Client: What is the target, and where does the binder sit?

Consultant: It is a MarR-type helix-turn-helix protein from Bacillales. The site is mostly helical, with a small-residue patch and adjoining loop flanked by acidic and basic side chains. All the structures and outcomes here come from prediction, with nothing measured in a lab.

Client: The target sequence is: MLNTYIKECLYFTANRLSRVITKMAEDEFAASGLSPTYAYLLMAVYEKEGISQKELGEILHLQPSTVTRLVEKLAVKGLVYNRVEGRMSLIYTTDKGKALEKVIHECWMNLRSRYGAILGHAEGDELSLRLYEVSDQLENKD

The starting design, a 64-residue minibinder, is: QYEFYIYLNGRLYPFELDEDDDEEYEFIMRMLRRYLERGTPEEQAAIQAAIDEIRRRHAARRRQ

The two are predicted to dock like this:
């Protein structure tokens, strides 16, 4: 039955949710001038100035080549710079990149508030944590 | 890089296009098309002008 396929499999339901939440995220993060992808990379750097590209990939769950490309694009925009220490590439914000921190945090809060108003704020936060845990479980099993 | 602002429903949206970043171009075009549907006639005209300018700059880059 088509209704079973649509509702009772994580492939379909998770991908549908991804498209819905991505549109909301794009709408909210546009106020920063950045896509959610670039904003999240900056958010990771704000949390740890001098974060390595390896750490960025691990935290953001991105392939090394994706991290390299995104870091390079943020550097072209003048938002970050890197410093090589031994075999590690460490990423720092520029003054321009740091100046975006407040508006990016507000965009992040506004996104959470938007779906929280629909789902219930506690329920939205619980769903977010559960999705993270499920993703970790499925990624690490097998 | 090309900096521009879109004013929609009392909010100011800053965009900075790196002409060599196709993913950023696609993101900005998606956002401008969404905003075009929601603006007042005056806002729509400004958004359409931004779309036209960005397309022109993107096309000019490919000819270089």
């Amino acid at each position: 039955m088509l209704n079973t396929y649509i509702k009772e499999c994580l492939y379909f339901t998770a991908n549908r949710l991804s498209r819905v939440i991505t549109k909301m995220a794009e709408d909210e993060f546009a106020a920063s001038g950045l896509s959610p992808t670039y904003a999240y990379l900056l958010m990771a750097v704000y949390e740890k100035e001098g974060i390595s590209q390896k750490e960025l990939g691990e935290i953001l769950h991105l392939q090394p080549s994706t991290v390299t490309r995104l870091v390079e694009k943020l550097a072209v925009k003048g938002l970050v710079y890197n410093r090589v220490e031994g075999r590690m590439s460490l990423i720092y914000t520029t003054d321009k990149g740091k100046a975006l921190e407040k508006v990016i945090h507000e965009c992040w809060m506004n996104l959470r508030s938007r779906y929280g108003a629909i789902l219930g704020h506690a329920e939205g936060d619980e769903l977010s944590l559960r999705l993270y845990e499920v993703s970790d479980q499925l990624e690490n099993k097998d | 890089q090309y900096e521009f602002y879109i004013y929609l429903n009392g909010r100011l949206y800053p965009f900075e296009l790196d002409e060599d970043d196709d993913e950023e171009y696609e993101f900005i075009m998606r956002m401008l098309r969404r905003y075009l549907e929601r603006g007042t006639p005056e806002e729509q005209a400004a958004i359409q002008a931004a779309i036209d300018e960005i397309r022109r700059r993107h096309a000019a880059r490919r000819r270089q």

How do they meet?

Consultant: The binder's second strand lays Y13, P14 and F15 over target A30, A31 and G33. Acidic binder residues from E16 to E24 reach target Y38, R69, K73, K77 and K96. The binder's first helix presents F27, R30, M31 and R34 around target E26 and D27. This design is our reference, and each mutant builds on the reference until a better one replaces it.

Client: What happens with the binder substitutions D20L and R30L?

Consultant: The mutant is predicted to bind worse, and its position on the target is uncertain. In the reference, binder loop residue D20 makes a backbone hydrogen bond to target K73, and binder R30 forms a salt bridge with target E26. Leucine cannot supply that bridge, but either substitution could be responsible.

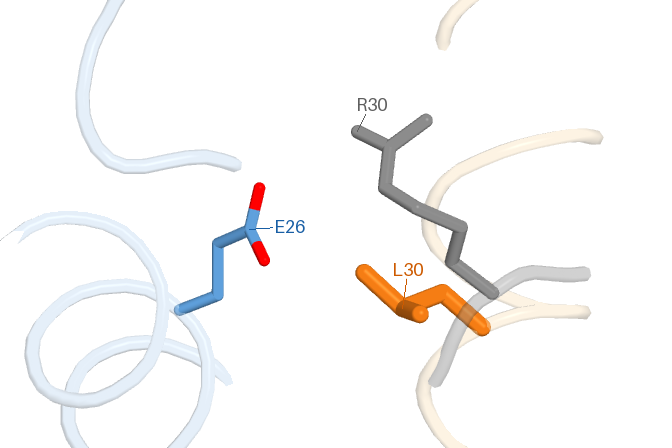
Binder R30L beside target E26, with the old side chain gray, the new one orange and target residues blue. Each close-up shows one of several predicted models, with close polar atoms joined by dashes; the discussion ignores those that don't recur across predictions.

Client: And D20W, D21Q and E23Q?

Consultant: The calculation disfavors them and offers no reliable placement. Binder D21 normally hydrogen-bonds to target Y38 and rests against target K73, while binder E23 pairs with target R69. Stripping negative charge from a segment facing basic residues plausibly costs attraction.

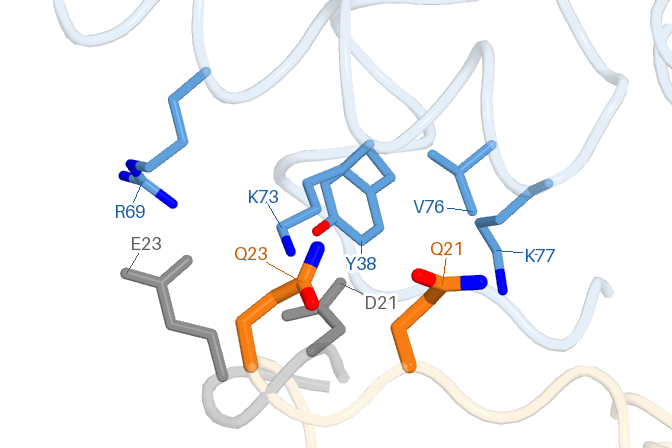
Binder D21Q and E23Q, laid onto the reference pose, near target Y38, R69 and K73.

Client: What about R34Y alone?

Consultant: It is predicted to impair binding. Binder R34 lies along target K23 and forms salt bridges with target E26 and D27. The mutant has no dependable pose to inspect, but neutral tyrosine probably serves this acidic patch less well than a long, positive side chain.

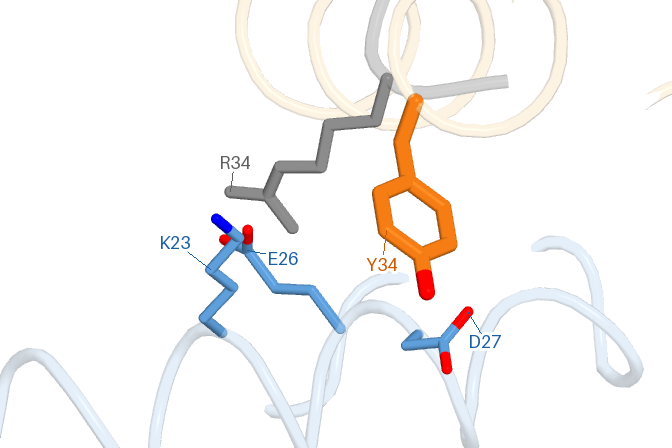
Binder R34Y with target K23, E26 and D27.

Client: How do D21W and M31L fare?

Consultant: They are expected to reduce affinity, leaving the docking unclear. Tryptophan puts a bulky ring where binder D21 bonds to target Y38. Leucine replaces binder M31, a flexible helix residue touching target E26, D27 and A30. Their effects cannot be separated.

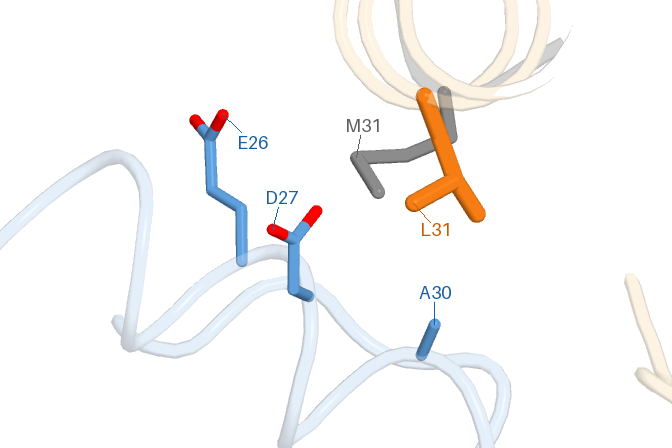
Binder M31L with target E26, D27 and A30.

Client: What does E3R do?

Consultant: This mutant is predicted to bind better and becomes the reference. Binder E3, on the first strand, has no consistent target contact. The arginine comes near target K96, a like charge, so the contacts do not explain the gain.

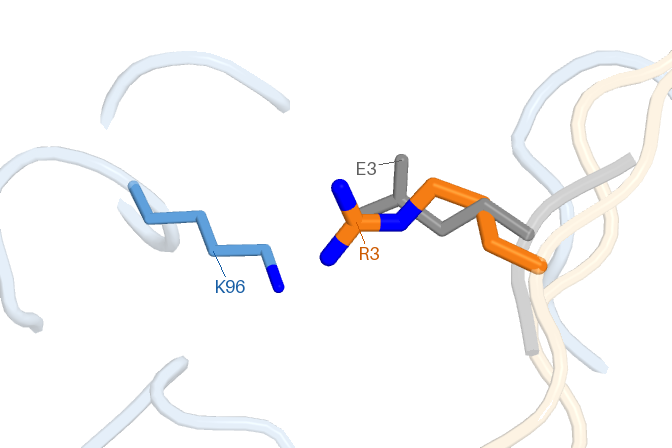
Binder E3R near target K96.

Client: With R3 in place, what about D18A and F27R?

Consultant: Predicted binding is much weaker, with no trustworthy pose. Binder D18 only grazes target V76, whereas the ring of binder F27 nestles among target E26, A30, L34 and S35. Putting a charge into that snug spot seems the likelier problem, though both change together.

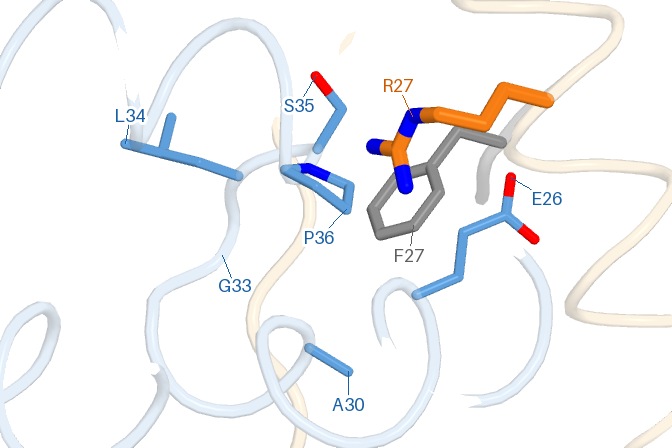
Binder F27R among target E26, A30, L34 and S35.

Client: And Y13F with R30H?

Consultant: The calculation strongly disfavors the pair and cannot place the mutant with confidence. Binder Y13 covers target A30 and A31, and phenylalanine keeps its ring but drops the hydroxyl. Histidine, shorter than arginine and mostly neutral, may fail to sustain binder R30's bridge to target E26.

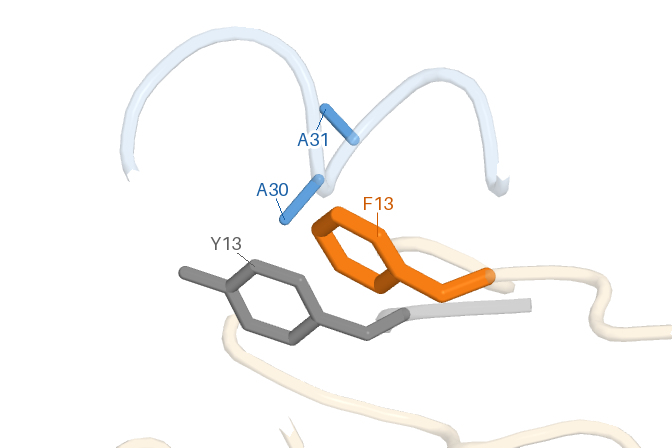
Binder Y13F beside target A30 and A31.

Client: Suppose we take M31S and R34V?

Consultant: Affinity is expected to fall sharply, and the binding mode is unresolved. Serine offers little of the nonpolar surface that binder M31 brings to target A30 and its neighbors. Valine cannot reproduce binder R34's pairing with target E26 and D27. Both are also poorer helix formers, which may contribute.

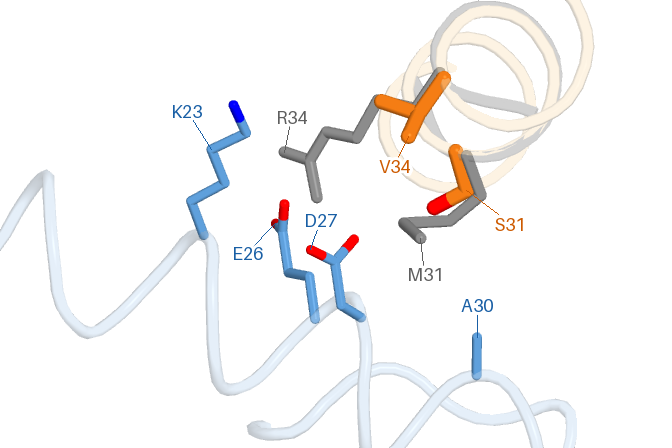
Binder R34V and M31S, laid onto the reference pose, with target K23, E26, D27 and A30.

Client: What about E23Q, E24S and R30Q?

Consultant: Together they are predicted to weaken binding greatly, and no clear pose emerges. In the reference, binder E23, E24 and R30 form salt bridges with target R69, K77 and E26, respectively. The replacements remain polar but are neutral, suggesting that charge matters somewhere in this set.

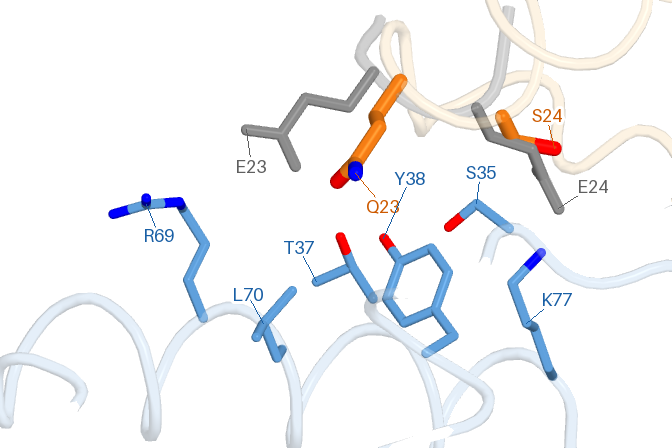
Binder E23Q and E24S near target Y38, R69 and K77.

Client: How about P14M, R34Y and Y35F?

Consultant: This mutant is predicted to bind far worse, with its placement in doubt. In the reference, binder P14 touches target G33, and binder Y35 just brushes target D27 and A30. R34Y, already disfavored alone, again removes the charge facing target E26 and D27, so we learn little about its companions.

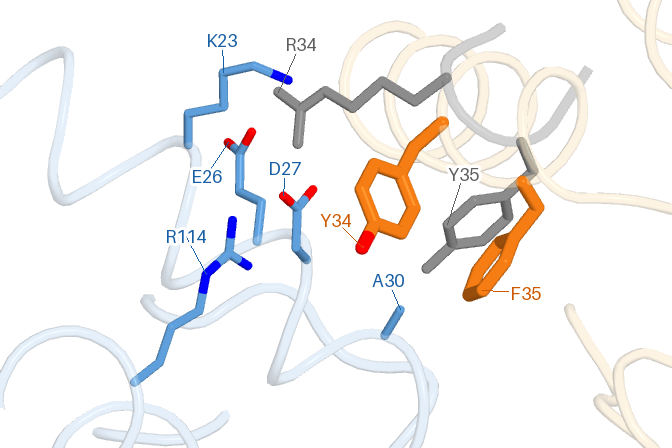
Binder R34Y and Y35F near target K23, E26, D27 and A30.

Client: And E24D?

Consultant: Predicted binding is essentially unchanged, so the reference keeps E24. Aspartate is shorter but still forms the salt bridge with target K77. That flexible lysine apparently accommodates either acid.

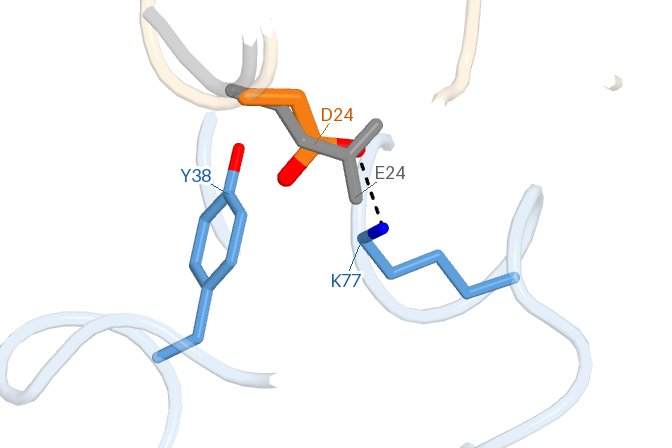
Binder E24D with target Y38 and K77.

Client: What do F15Y and Y35D give?

Consultant: They are heavily disfavored by the calculation, with no settled docking. In this reference, binder F15 lightly touches target A30 and G33, and binder Y35 skims target D27 and A30. Aspartate could be repelled by target D27, though the hydroxyl added at binder position 15 may also cost something.

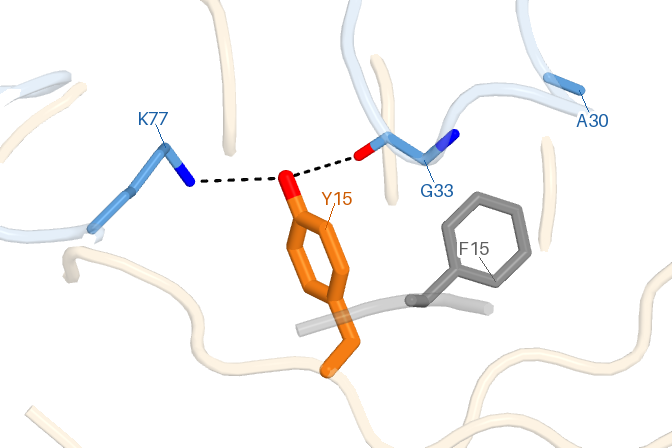
Binder F15Y near target A30, G33 and K77.

Client: What about M31V, Y35F and R62L?

Consultant: They are predicted to improve binding greatly, and all three enter the reference. Binder V31 keeps contact with target E26 and A30 but leaves target D27, which binder F35 and R34 now lie against. Binder R38 gains a salt bridge with target D27, and binder R11 with target E28, while binder Q1 loses its hydrogen bond to the target V76 backbone. Binder position 62, on the second helix, has no lasting contact before or after. The smaller valine may let neighbors settle closer, but no single substitution can take the credit.

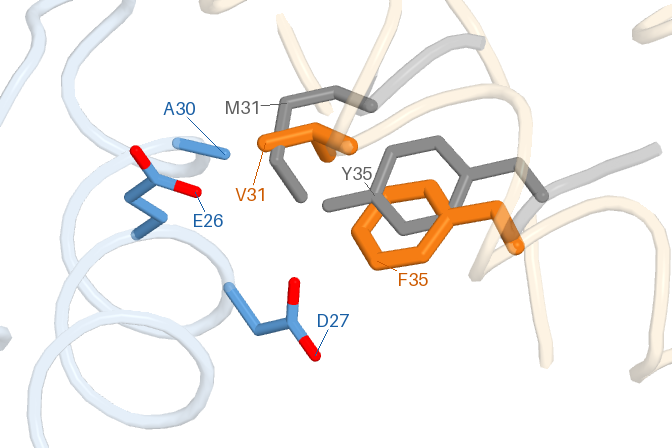
Binder M31V and Y35F with target E26, D27 and A30.

Client: From there, what about Q1I, E16Q and R34F?

Consultant: A large loss of affinity is expected, and the pose becomes unreliable. Binder Q1 hardly reaches target V76 now. Binder E16 has a backbone hydrogen bond to target K77 and a salt bridge with target K96, and glutamine cannot keep the latter. Phenylalanine removes binder R34's charge, consistent with the other losses at that position.

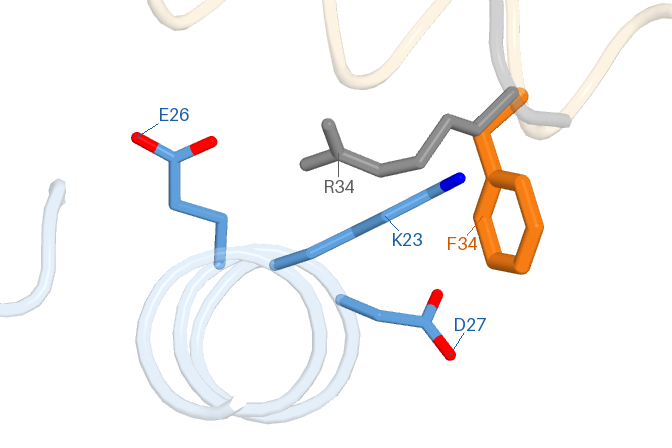
Binder R34F with target K23, E26 and D27.

Client: And R3E, N9R and L17F?

Consultant: The mutant is predicted to bind much worse. R3E undoes the earlier favored substitution and removes the like charge near target K96, and none of the new side chains holds a target contact. Elsewhere, binder D21 loses target Y38 and K73, and binder E23 takes over the hydrogen bond to target Y38. The effect may be indirect, through a shift of the acidic loop.

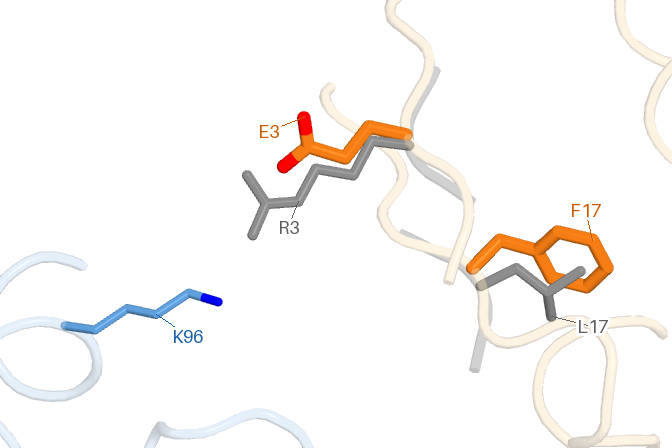
Binder R3E and L17F, with target K96.

Client: How does F15Y do alongside R30I?

Consultant: The pair is predicted to impair binding severely. Binder Y15 keeps target A30 and adds target G33, but binder I30 only brushes target E26, without the salt bridge. Binder P14 leaves target A31, binder R3 moves away from target K96, and target Y38 again switches from binder D21 to E23. The missing bridge is a plausible cause, although F15Y also appears only in disfavored mutants.

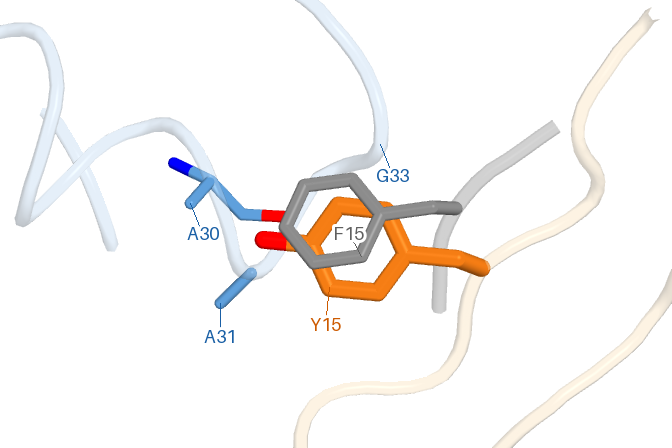
Binder F15Y beside target A30, A31 and G33.

Client: What about R11S?

Consultant: The calculation shows no real difference, and R11 stays. Serine gives up this strand residue's salt bridge with target E28 and makes no replacement contact. That bridge seems dispensable, perhaps because water competes well for exposed charges.

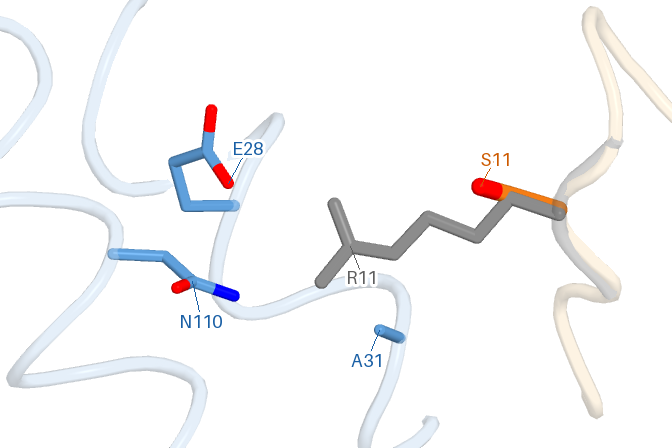
Binder R11S near target E28, A31 and N110.

Client: And Y5S with D18E?

Consultant: They are expected to enhance affinity, making this the new reference. Binder position 5 stays clear of the target. Where binder D18 only grazes target V76, the longer E18 lies against target V76 and K77. Binder F15 also gains target G33, while binder P14 loses target A31. The extra reach may explain the gain, but Y5S could contribute.

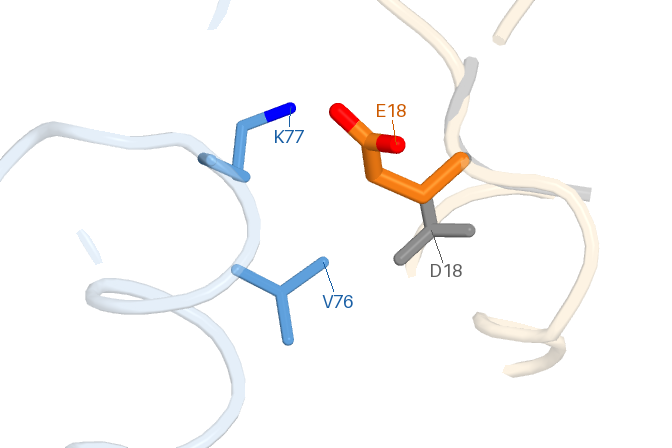
Binder D18E with target V76 and K77.

Client: What does F27D do?

Consultant: It is predicted to weaken binding drastically. The ring's contacts with target E26, A30, L34 and S35 give way to a like charge beside target E26. Binder F15 loses target A30 and G33, and binder E18 loses target K77, although binder P14 regains target A31. Lost packing and repulsion probably combine, and the earlier arginine mutant also fits a need for a nonpolar side chain here.

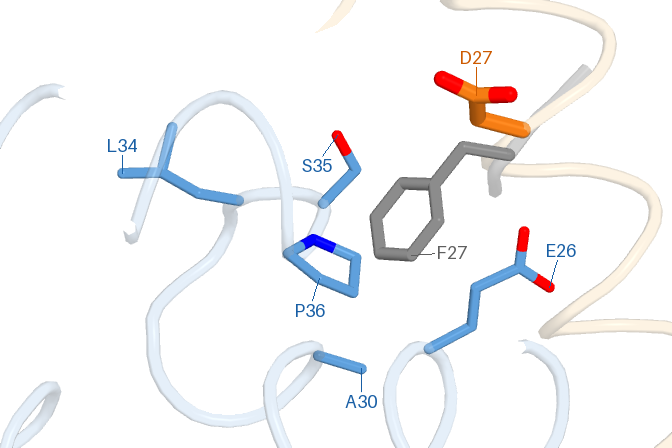
Binder F27D among target E26, A30, L34 and S35.

Client: Which design comes out best overall?

Consultant: The one carrying E3R, Y5S, D18E, M31V, Y35F and R62L. It is predicted to bind far better than the start, with a confidently modelled interface.

Its sequence is: QYRFSIYLNGRLYPFELEEDDDEEYEFIMRVLRRFLERGTPEEQAAIQAAIDEIRRRHAARLRQ

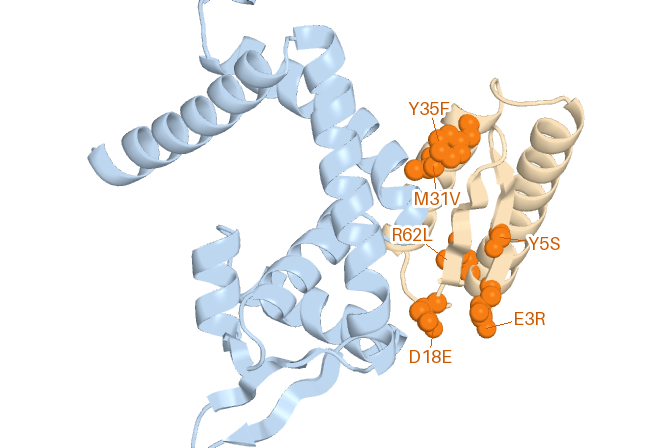
The whole final complex, with the target pale blue, the binder pale orange and side chains that differ from the start as orange spheres.

Client: So what does this target want from a binder?

Consultant: The predictions favor a nonpolar center with matched charges on either side. In the center, binder F27 fits against target A30, L34 and S35, while binder Y13 and F15 cover the small residues around target A30. Binder V31 and F35 are favored as part of a group.

Facing target E26 and D27, the predictions favor arginines at binder positions 30, 34 and 38, with the most direct evidence for R34. Facing target R69, K73, K77 and K96, they favor keeping the binder's acids at 16, 18, 20, 21, 23 and 24, though mostly on evidence from combined substitutions. Either acid serves at binder position 24, binder R11 appears optional, and binder R3 is favored for reasons the contacts leave open.

The changes to avoid, by these predictions, are a charge at binder position 27, neutral replacements for the binder's R30 and R34, and neutralizing its acidic stretch.